# Tuning an antibody Fv against ExbD

The target is the biopolymer transporter ExbD from Candidatus Desantisbacteria.

Target sequence (residues cited without a prefix): MITAPLMMQPIMEVKLPKAVTVEGEEKENITVTIAMNGKIAVNEKEVTWGNFPAELTERIKRSTDKFVIIRADENASHGEMLKVMRIARDAGAKKQTIATEQKTK

Starting Fv (heavy chain H: and light chain L:, each numbered sequentially): VH: QITLKESGPTLVKPTQTLTLTCTFSGFSLSTPFMGVSWIRQPPGKALEWLASIDWNDKKEYNPSLKSRLTVTKDTSKNQVVLTMTNMDPVDTATYYCARLDIDGLDYWGQGTLVTVSS VL: DIQMTQSPSSLSTSVGDRVTITCRASQDIYKDLAWYQQKPGKAPKLLIYDASKLLSGVASRFSGSGSGTDFTFTISSLQPEDVATYFCQQNDTSPATFGQGTKLEIK

Modelled complex:
């Protein structure tokens, strides 16, 4: 029997916007996922919108880089994306960016 | 110098389609998370959000008016266009476009009064 | 839709007085509330975002506070140029919605 490494799937499936982007930046980063139905997760943990600020703040306090990656479904509400950005800034994020599909040239 | 300006007809007849253009400078809809919103204000009444469009071409509409509204953009021209069908005298209002930034509607056009009457 | 209820609807007071306007949301909007000033014949001007943060260039006599459902806007010492209508707006949940406004006048 061949033991394969655990393949981690995103806790929520999203379809990312297509863009030219820089790859390889997400190894130790805090990832916020916004699904098209409005559900939200911090890294591997689904949270409520009510608990999200506290969960994100805790993760940012423990992070050295304090870098937040936002993975929003391309059909997720613009307002939800802005809300996440405001909460992350208040929680002490030093830098934020969006996750996009990497384009092949 | 962030500026926005609304242009279009100031008088329309009932049932006609209104088309307004927001032309802006000092920012671009190529910037991530940037957007433009359309807001109207009937004389002496509260502001009403109509529609928004963002850098990623995500379009959002006030549900009460969704069947009548279309918003589009031309990023290379720094323009956003609102179309509202089947105009009625109750739609008489000042129509504004505003930059939708992370913290809110921080820059507004001067507004254009659109009167709907026979 | 989230209803925003402002109180009072109008207020007449004297130069130098402290002015307080409240805004209540029909559901929890965290701190996603902005305050705008609109003078007659003019477009609204953003004063306060995130419930309490002053936009650059806005006079320090303006302030805001609150979170959740109850929010307060304060002018610490009313000036003649502050005659305007003031609006709250939630930007937590689409559609964005505005309060009905508070018309502020000087006696």
């Amino acid at each position: 029997m061949i033991t394969a490494p655990l393949m981690m799937q995103p806790i929520m499936e999203v379809k990312l916007p297509k863009a030219v982007t820089v790859e390889g930046e997400e190894k130790e980063n805090i990832t916020v996922t916004i699904a098209m139905n409005g559900k939200i997760a911090v890294n591997e943990k689904e949270v409520t919108w009510g608990n999200f600020p506290a969960e994100l703040t805790e993760r940012i306090k423990r992070s050295t880089d304090k870098f937040v990656i936002i993975r929003a479904d391309e059909n997720a509400s613009h307002g939800e994306m802005l809300k996440v950005m405001r909460i992350a800034r208040d929680a002490g994020a030093k830098k934020q960016t969006i996750a996009t599909e990497q384009k092949t040239k | 110098q962030i500026t926005l300006k609304e242009s279009g007809p100031t008088l329309v007849k009932p049932t006609q389609t209104l088309t307004l253009t927001c032309t802006f400078s000092g920012f671009s809809l190529s910037t991530p998370f940037m957007g433009v919103s359309w807001i109207r204000q009937p004389p002496g009444k509260a502001l009403e959000w109509l529609a928004s469009i963002d850098w990623n071409d995500k379009k959002e509409y006030n549900p009460s008016l969704k069947s009548r509204l279309t918003v589009t953009k031309d990023t290379s021209k720094n323009q956003v266009v609102l179309t509202m069908t089947n105009m009625d005298p109750v739609d008489t209002a000042t129509y504004y476009c505003a930059r939708l930034d992370i913290d809110g509607l921080d820059y507004w056009g001067q507004g254009t009064l659109v009167t709907v009457s026979s | 839709d989230i209803q925003m209820t402002q109180s009072p609807s109008s207020l007449s007071t004297s130069v130098g007085d402290r002015v307080t306007i409240t805004c209540r949301a029909s559901q929890d909007i965290y701190k996603d509330l902005a305050w705008y000033q609109q003078k007659p014949g003019k477009a609204p001007k953003l004063l306060i975002y995130d419930a309490s943060k002053l936009l650059s260039g806005v006079a320090s006599r303006f302030s805001g506070s609150g979170s959740g459902t109850d929010f307060t806007f304060t002018i610490s010492s009313l000036q003649p140029e502050d005659v305007a209508t003031y609006f709250c707006q939630q930007n937590d949940t689409s559609p964005a919605t505005f309060g009905q406004g508070t018309k502020l006048e000087i006696k």

All structures and binding outcomes here are computed predictions, not measurements.

## 1. L:N91->D

Q: What is L:N91->D likely to do to binding?

A: Likely nothing, so the starting design remains the baseline. In CDR-L3, L:N91 only grazes R86, whereas aspartate forms a salt bridge with it. L:D32 and L:D50 already pair with that arginine, so another acid may add little.

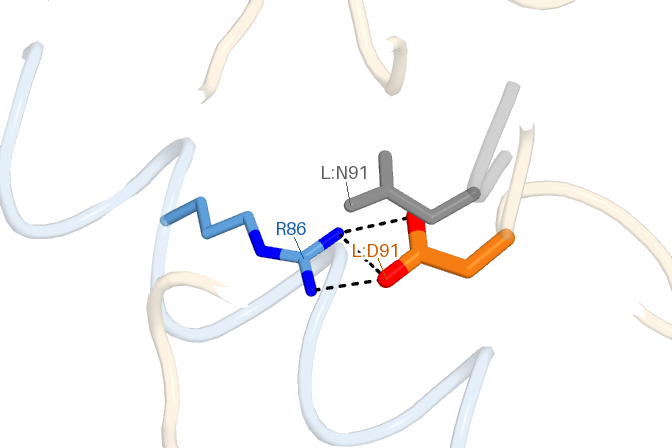
L:N91->D beside R86, with the old side chain gray, the new one orange and the target blue. Here and below, any dashes link polar atoms that lie close in one sampled model; a bond that most other predictions lack is treated as absent in the text.

## 2. H:N56->R

Q: How does H:N56->R alter the interaction with the target?

A: The predicted interaction is essentially unaltered, and the baseline stays. This CDR-H2 position trades packing on P17 for packing on M81 and a hydrogen bond to the A76 backbone, apparently an even exchange.

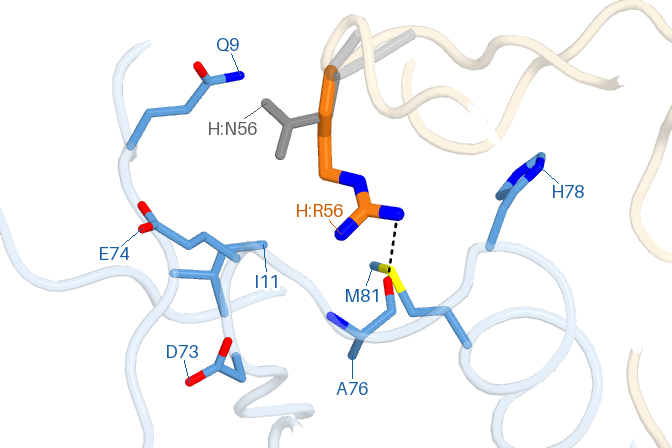
H:N56->R near A76, H78 and M81, with the old binder laid onto the new pose.

## 3. L:S94->D

Q: Is the L:S94->D variant an improvement over the baseline?

A: Yes, a predicted improvement, and it is carried forward. The CDR-L3 serine has no lasting target contact, while aspartate hydrogen-bonds to S77 in a target loop. H:E60 also gains packing on H78, and L:N91 a hydrogen bond to R86. The carboxylate plausibly anchors a previously idle position.

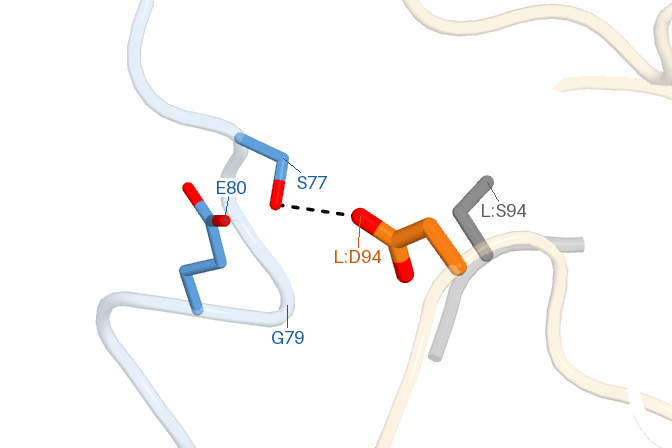
L:S94->D beside S77, G79 and E80.

## 4. L:Y49->W

Q: What is L:Y49->W likely to do to binding?

A: Likely diminish it. The framework tyrosine only brushes R89. Tryptophan packs against it, but the salt bridge between L:D50 and R89 disappears, which may cost more than the larger ring gains.

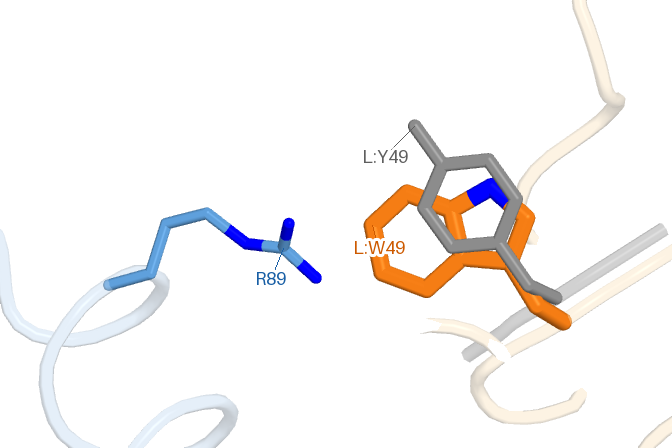
L:Y49->W beside R89.

## 5. H:L100->H

Q: How does H:L100->H change the interaction?

A: The predicted interaction is greatly diminished. In CDR-H3, leucine rests against H78 and L82. The histidine variant cannot be placed reliably on the target, so its contacts are unknown, but a polar ring probably suits this helix surface poorly.

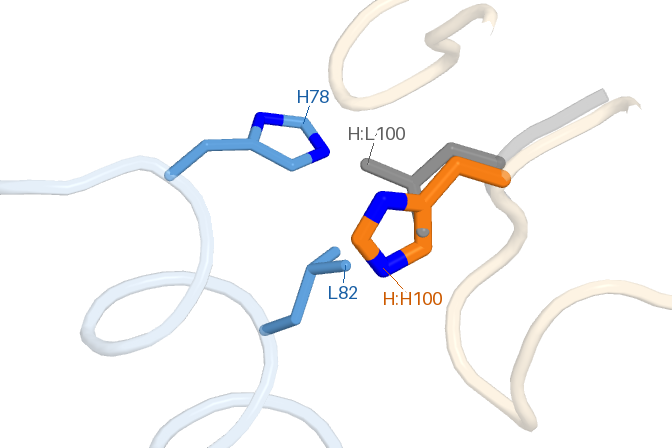
H:L100->H with H78 and L82.

## 6. H:F33->M

Q: Does the H:F33->M variant improve on the baseline?

A: Yes, predicted binding improves, and the substitution is kept. In CDR-H1, phenylalanine packs against M81, M85 and I98, and its backbone hydrogen-bonds to H78. Methionine preserves all this and adds packing on H78 and L82, although H:W55 lets go of M81 and I98. A flexible chain seems to fit this hydrophobic patch better than a rigid ring.

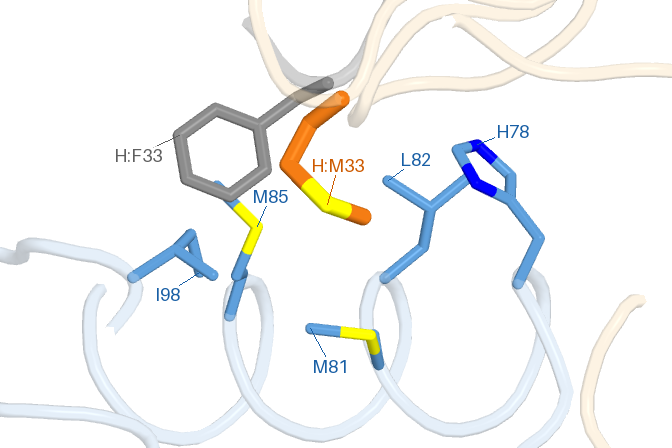
H:F33->M among H78, M81, L82, M85 and I98.

## 7. H:I102->E

Q: What is H:I102->E likely to do to binding?

A: Likely diminish it sharply. The CDR-H3 isoleucine lies against M85 and R86. Glutamate keeps the M85 contact and the backbone hydrogen bond to R86, and adds a salt bridge with R89, but stops packing on R86. The ion pair apparently cannot repay lost packing and a charge beside M85.

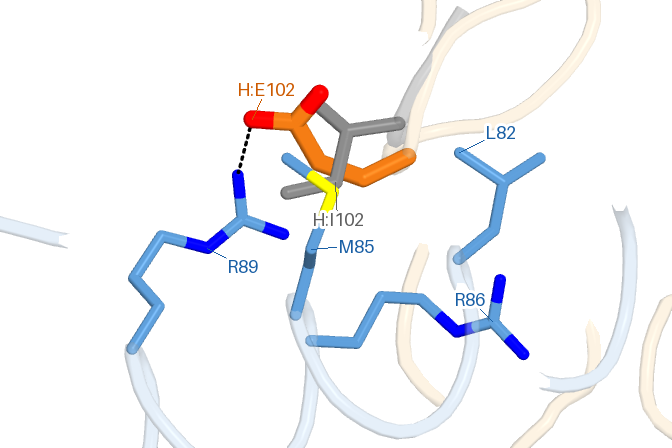
H:I102->E with L82, M85, R86 and R89.

## 8. H:D54->H

Q: How does H:D54->H alter the interaction?

A: The modelled interaction is much weaker. Both side chains at this CDR-H2 position pack against H78 and hydrogen-bond to it, so direct contacts do not explain the drop. Nearby, H:M33 loses its backbone bond to H78, and H:K58 its contacts with E74 and N75, suggesting that histidine unsettles its neighbors.

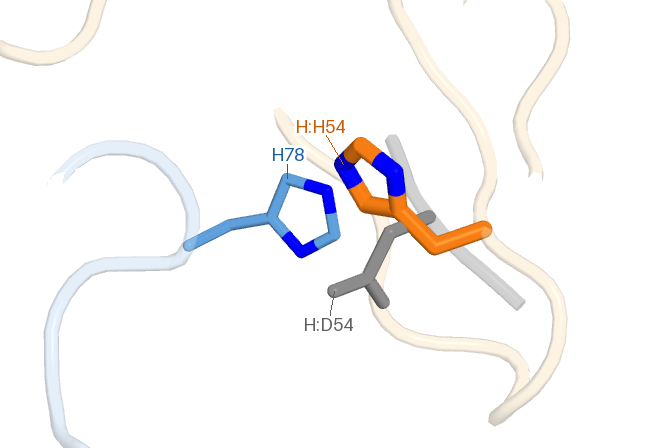
H:D54->H beside H78.

## 9. H:M33->T

Q: Is the H:M33->T variant an improvement over the baseline?

A: No, it is a predicted step backward. Threonine retains the backbone bond to H78 but packs only on M85, giving up H78, M81, L82 and I98. It is probably too short to span the patch.

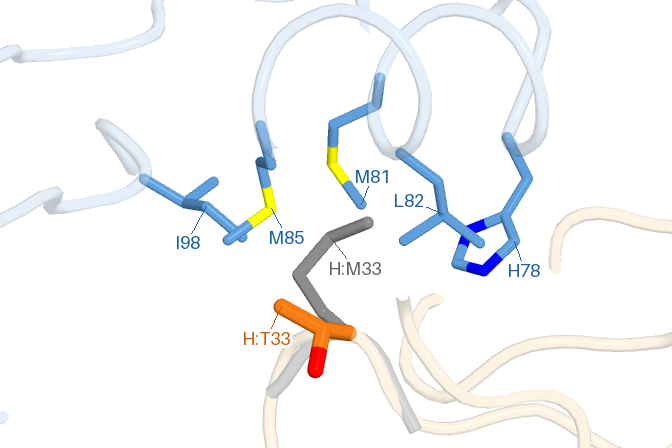
H:M33->T among H78, M81, L82, M85 and I98.

## 10. H:I102->Q

Q: What is the likely effect of H:I102->Q?

A: Binding is predicted to weaken. Glutamine packs against M85 and R89 but loses isoleucine's packing and backbone bond with R86. The penalty is milder than with glutamate, perhaps because no charge sits beside M85.

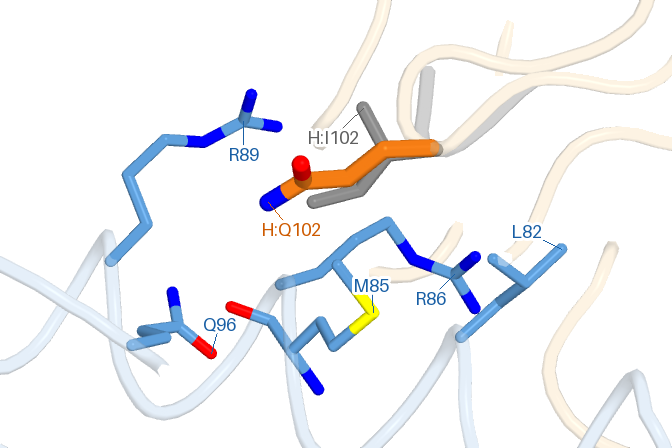
H:I102->Q with L82, M85, R86, R89 and Q96.

## 11. H:M33->D

Q: How does H:M33->D affect the interaction?

A: The computed interaction is diminished. Of methionine's partners, aspartate retains only M85, and even the backbone bond to H78 goes. H:E60 also comes away from S77 and H78. As with threonine, a short polar side chain appears to leave the hydrophobic patch poorly covered.

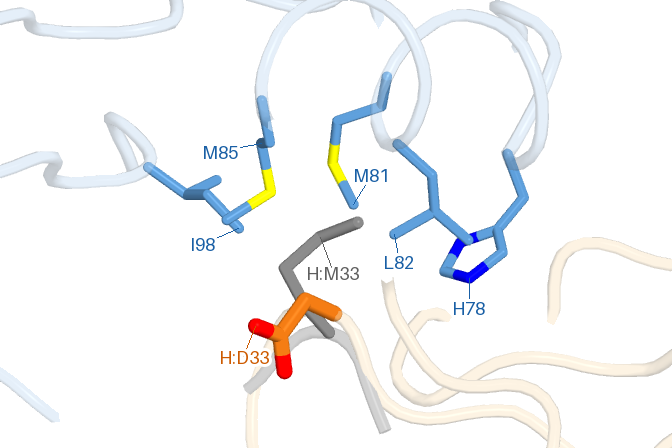
H:M33->D among H78, M81, L82, M85 and I98.

## 12. L:D32->M

Q: Is the L:D32->M variant better than the baseline?

A: Yes, it is predicted to bind better and becomes the baseline. This CDR-L1 position swaps a salt bridge with R86 for packing against it. L:N91 also gains packing on R86, as do H:I102 and L:Y49 on R89, though H:D54 loses its hydrogen bond to H78. Arginine has a hydrocarbon stem as well as a charged tip, and enclosing it may be worth more here than pairing its charge.

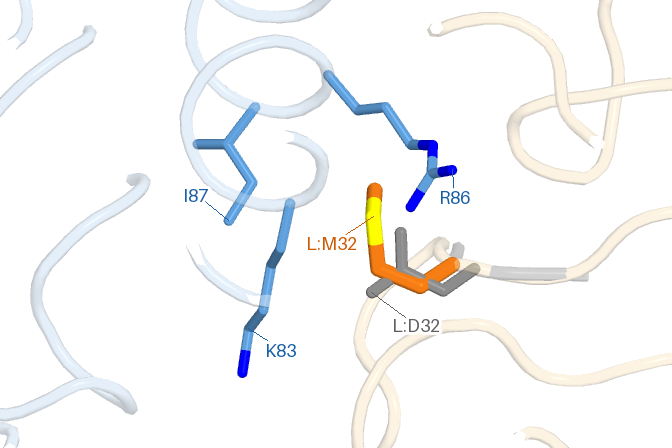
L:D32->M beside K83, R86 and I87.

## 13. L:D92->W

Q: What is L:D92->W likely to do to binding?

A: Likely nothing, so aspartate stays. In CDR-L3, L:D92 packs against K83 and forms a salt bridge with it. Tryptophan gives up the bridge but lies against the target's W49, K83 and I87, with a backbone hydrogen bond to K83. The broader contact seems to offset the lost ion pair.

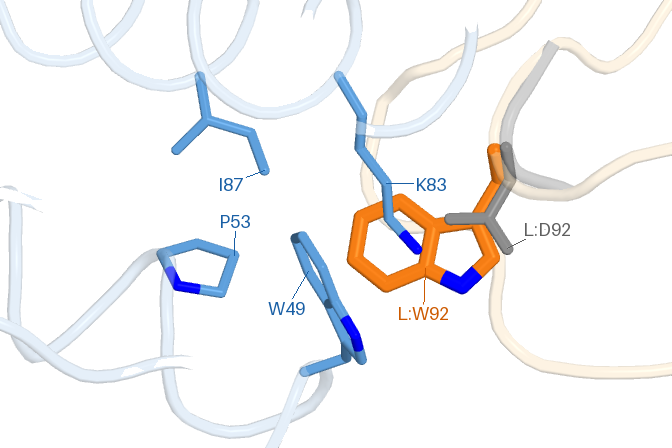
L:D92->W with the target's W49, P53, K83 and I87.

## 14. H:E60->H

Q: How does H:E60->H alter the interaction?

A: The predicted interaction is diminished. The CDR-H2 glutamate rests on S77, whereas histidine finds no stable partner, and H:M33 stops packing on H78. Glutamate may help seat the heavy chain where the target's loop enters the helix.

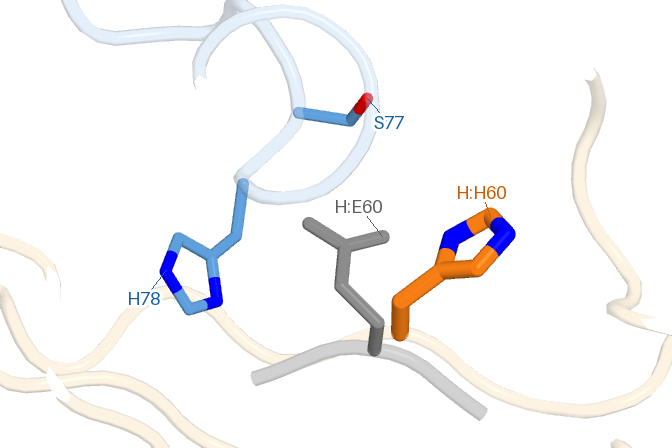
H:E60->H near S77 and H78.

## 15. H:D54->Q

Q: Does the H:D54->Q variant improve on the baseline?

A: No, it is predicted to be a large step backward. Glutamine keeps the packing on H78 and adds a hydrogen bond, but H78 loses its backbone bond from H:M33 and its packing with H:L100. Taken with the histidine variant, this suggests that the site needs aspartate's small size, its charge, or both.

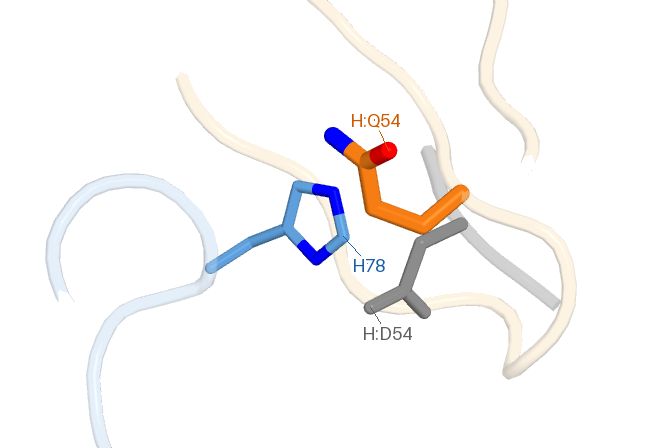
H:D54->Q beside H78.

## 16. H:I102->W

Q: What is H:I102->W likely to do to binding?

A: Likely diminish it. Tryptophan still packs on M85 and R89, and adds a backbone bond to R89 alongside the one to R86. Like glutamate and glutamine, however, it no longer packs on R86, so shape appears to matter as well as hydrophobicity.

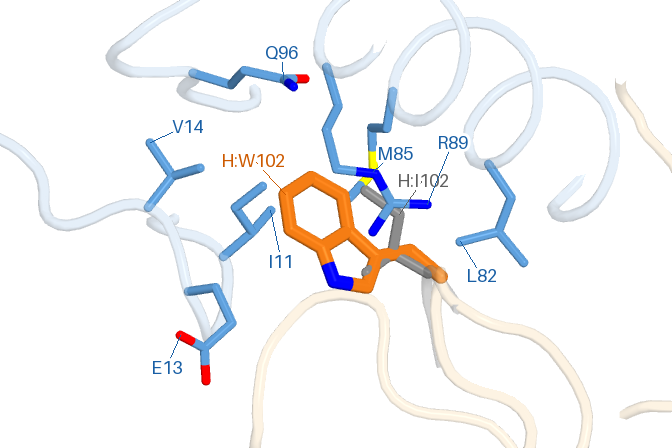
H:I102->W with target residues including L82, M85 and R89.

## 17. L:D92->Q

Q: How does L:D92->Q change the interaction?

A: The modelled interaction weakens. Glutamine still touches K83 but cannot form the salt bridge, and the H:M33 backbone bond to H78 and the H:E60 contact with S77 are lost. Unlike tryptophan, it seems to bring no extra packing in compensation.

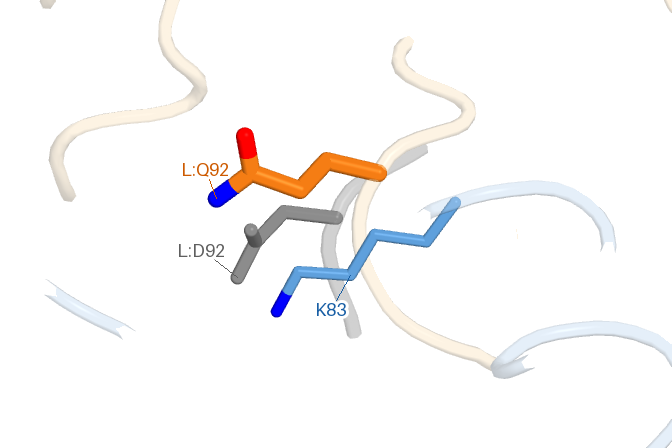
L:D92->Q beside K83.

## 18. H:G104->L

Q: Is the H:G104->L variant an improvement over the baseline?

A: No, predicted binding is far worse. The CDR-H3 glycine hardly contacts R86, and the leucine variant yields no trustworthy bound structure, so contacts cannot explain the result. The loop may need glycine's flexibility or lack room for a side chain.

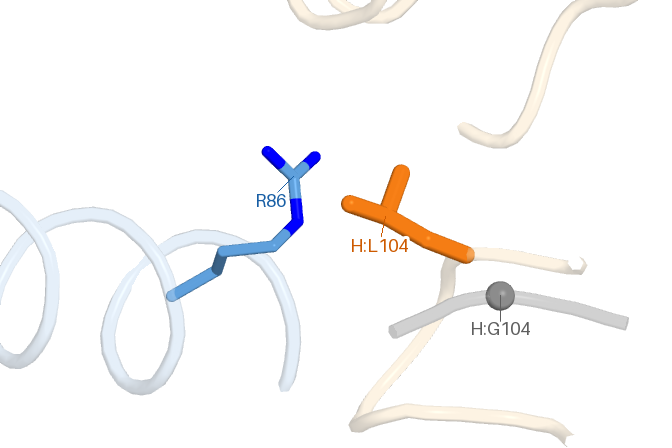
H:G104->L with R86.

## What this target wants from a binder

The best design is variant 12, which combines L:S94->D, H:F33->M and L:D32->M and is predicted to bind far better than the start, with a confidently modelled interface.

Final Fv: VH: QITLKESGPTLVKPTQTLTLTCTFSGFSLSTPMMGVSWIRQPPGKALEWLASIDWNDKKEYNPSLKSRLTVTKDTSKNQVVLTMTNMDPVDTATYYCARLDIDGLDYWGQGTLVTVSS VL: DIQMTQSPSSLSTSVGDRVTITCRASQDIYKMLAWYQQKPGKAPKLLIYDASKLLSGVASRFSGSGSGTDFTFTISSLQPEDVATYFCQQNDTDPATFGQGTKLEIK

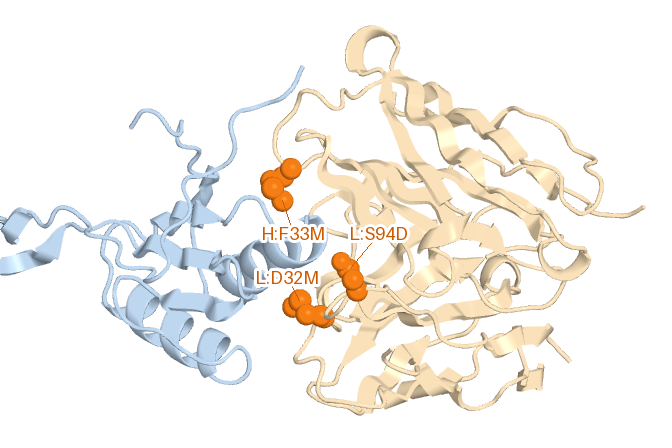
The whole final complex, with the target pale blue, the binder pale orange and the side chains that differ from the start as orange spheres.

The predictions favor well-fitted nonpolar side chains along the target helix from H78 to D90. Flexible H:M33 spans H78, M81, L82, M85 and the strand residue I98, while H:L100 covers H78 and L82. H:I102 lies across M85, R86 and R89, and L:M32 also packs against R86.

Around this core they favor acids at particular sites: H:D54 at H78, H:E60 at S77, and L:D92 at K83, where tryptophan does about as well. L:D94 is favored too, although its bond to S77 is not among the final design's steady contacts. Salt bridges from H:D103 and L:D50 to R89 and from L:K31 to D90 also line the interface, along with contacts from H:K58 and L:Y30, but these positions are untested.

The predictions argue against polar replacements at H:33, H:100 and H:102, larger residues at H:54 and H:104, and tryptophan at H:102 or L:49. Histidine at H:60 and glutamine at L:92 are also disfavored. A new salt bridge or hydrogen bond does not by itself improve predicted binding, and must be weighed against the packing it displaces.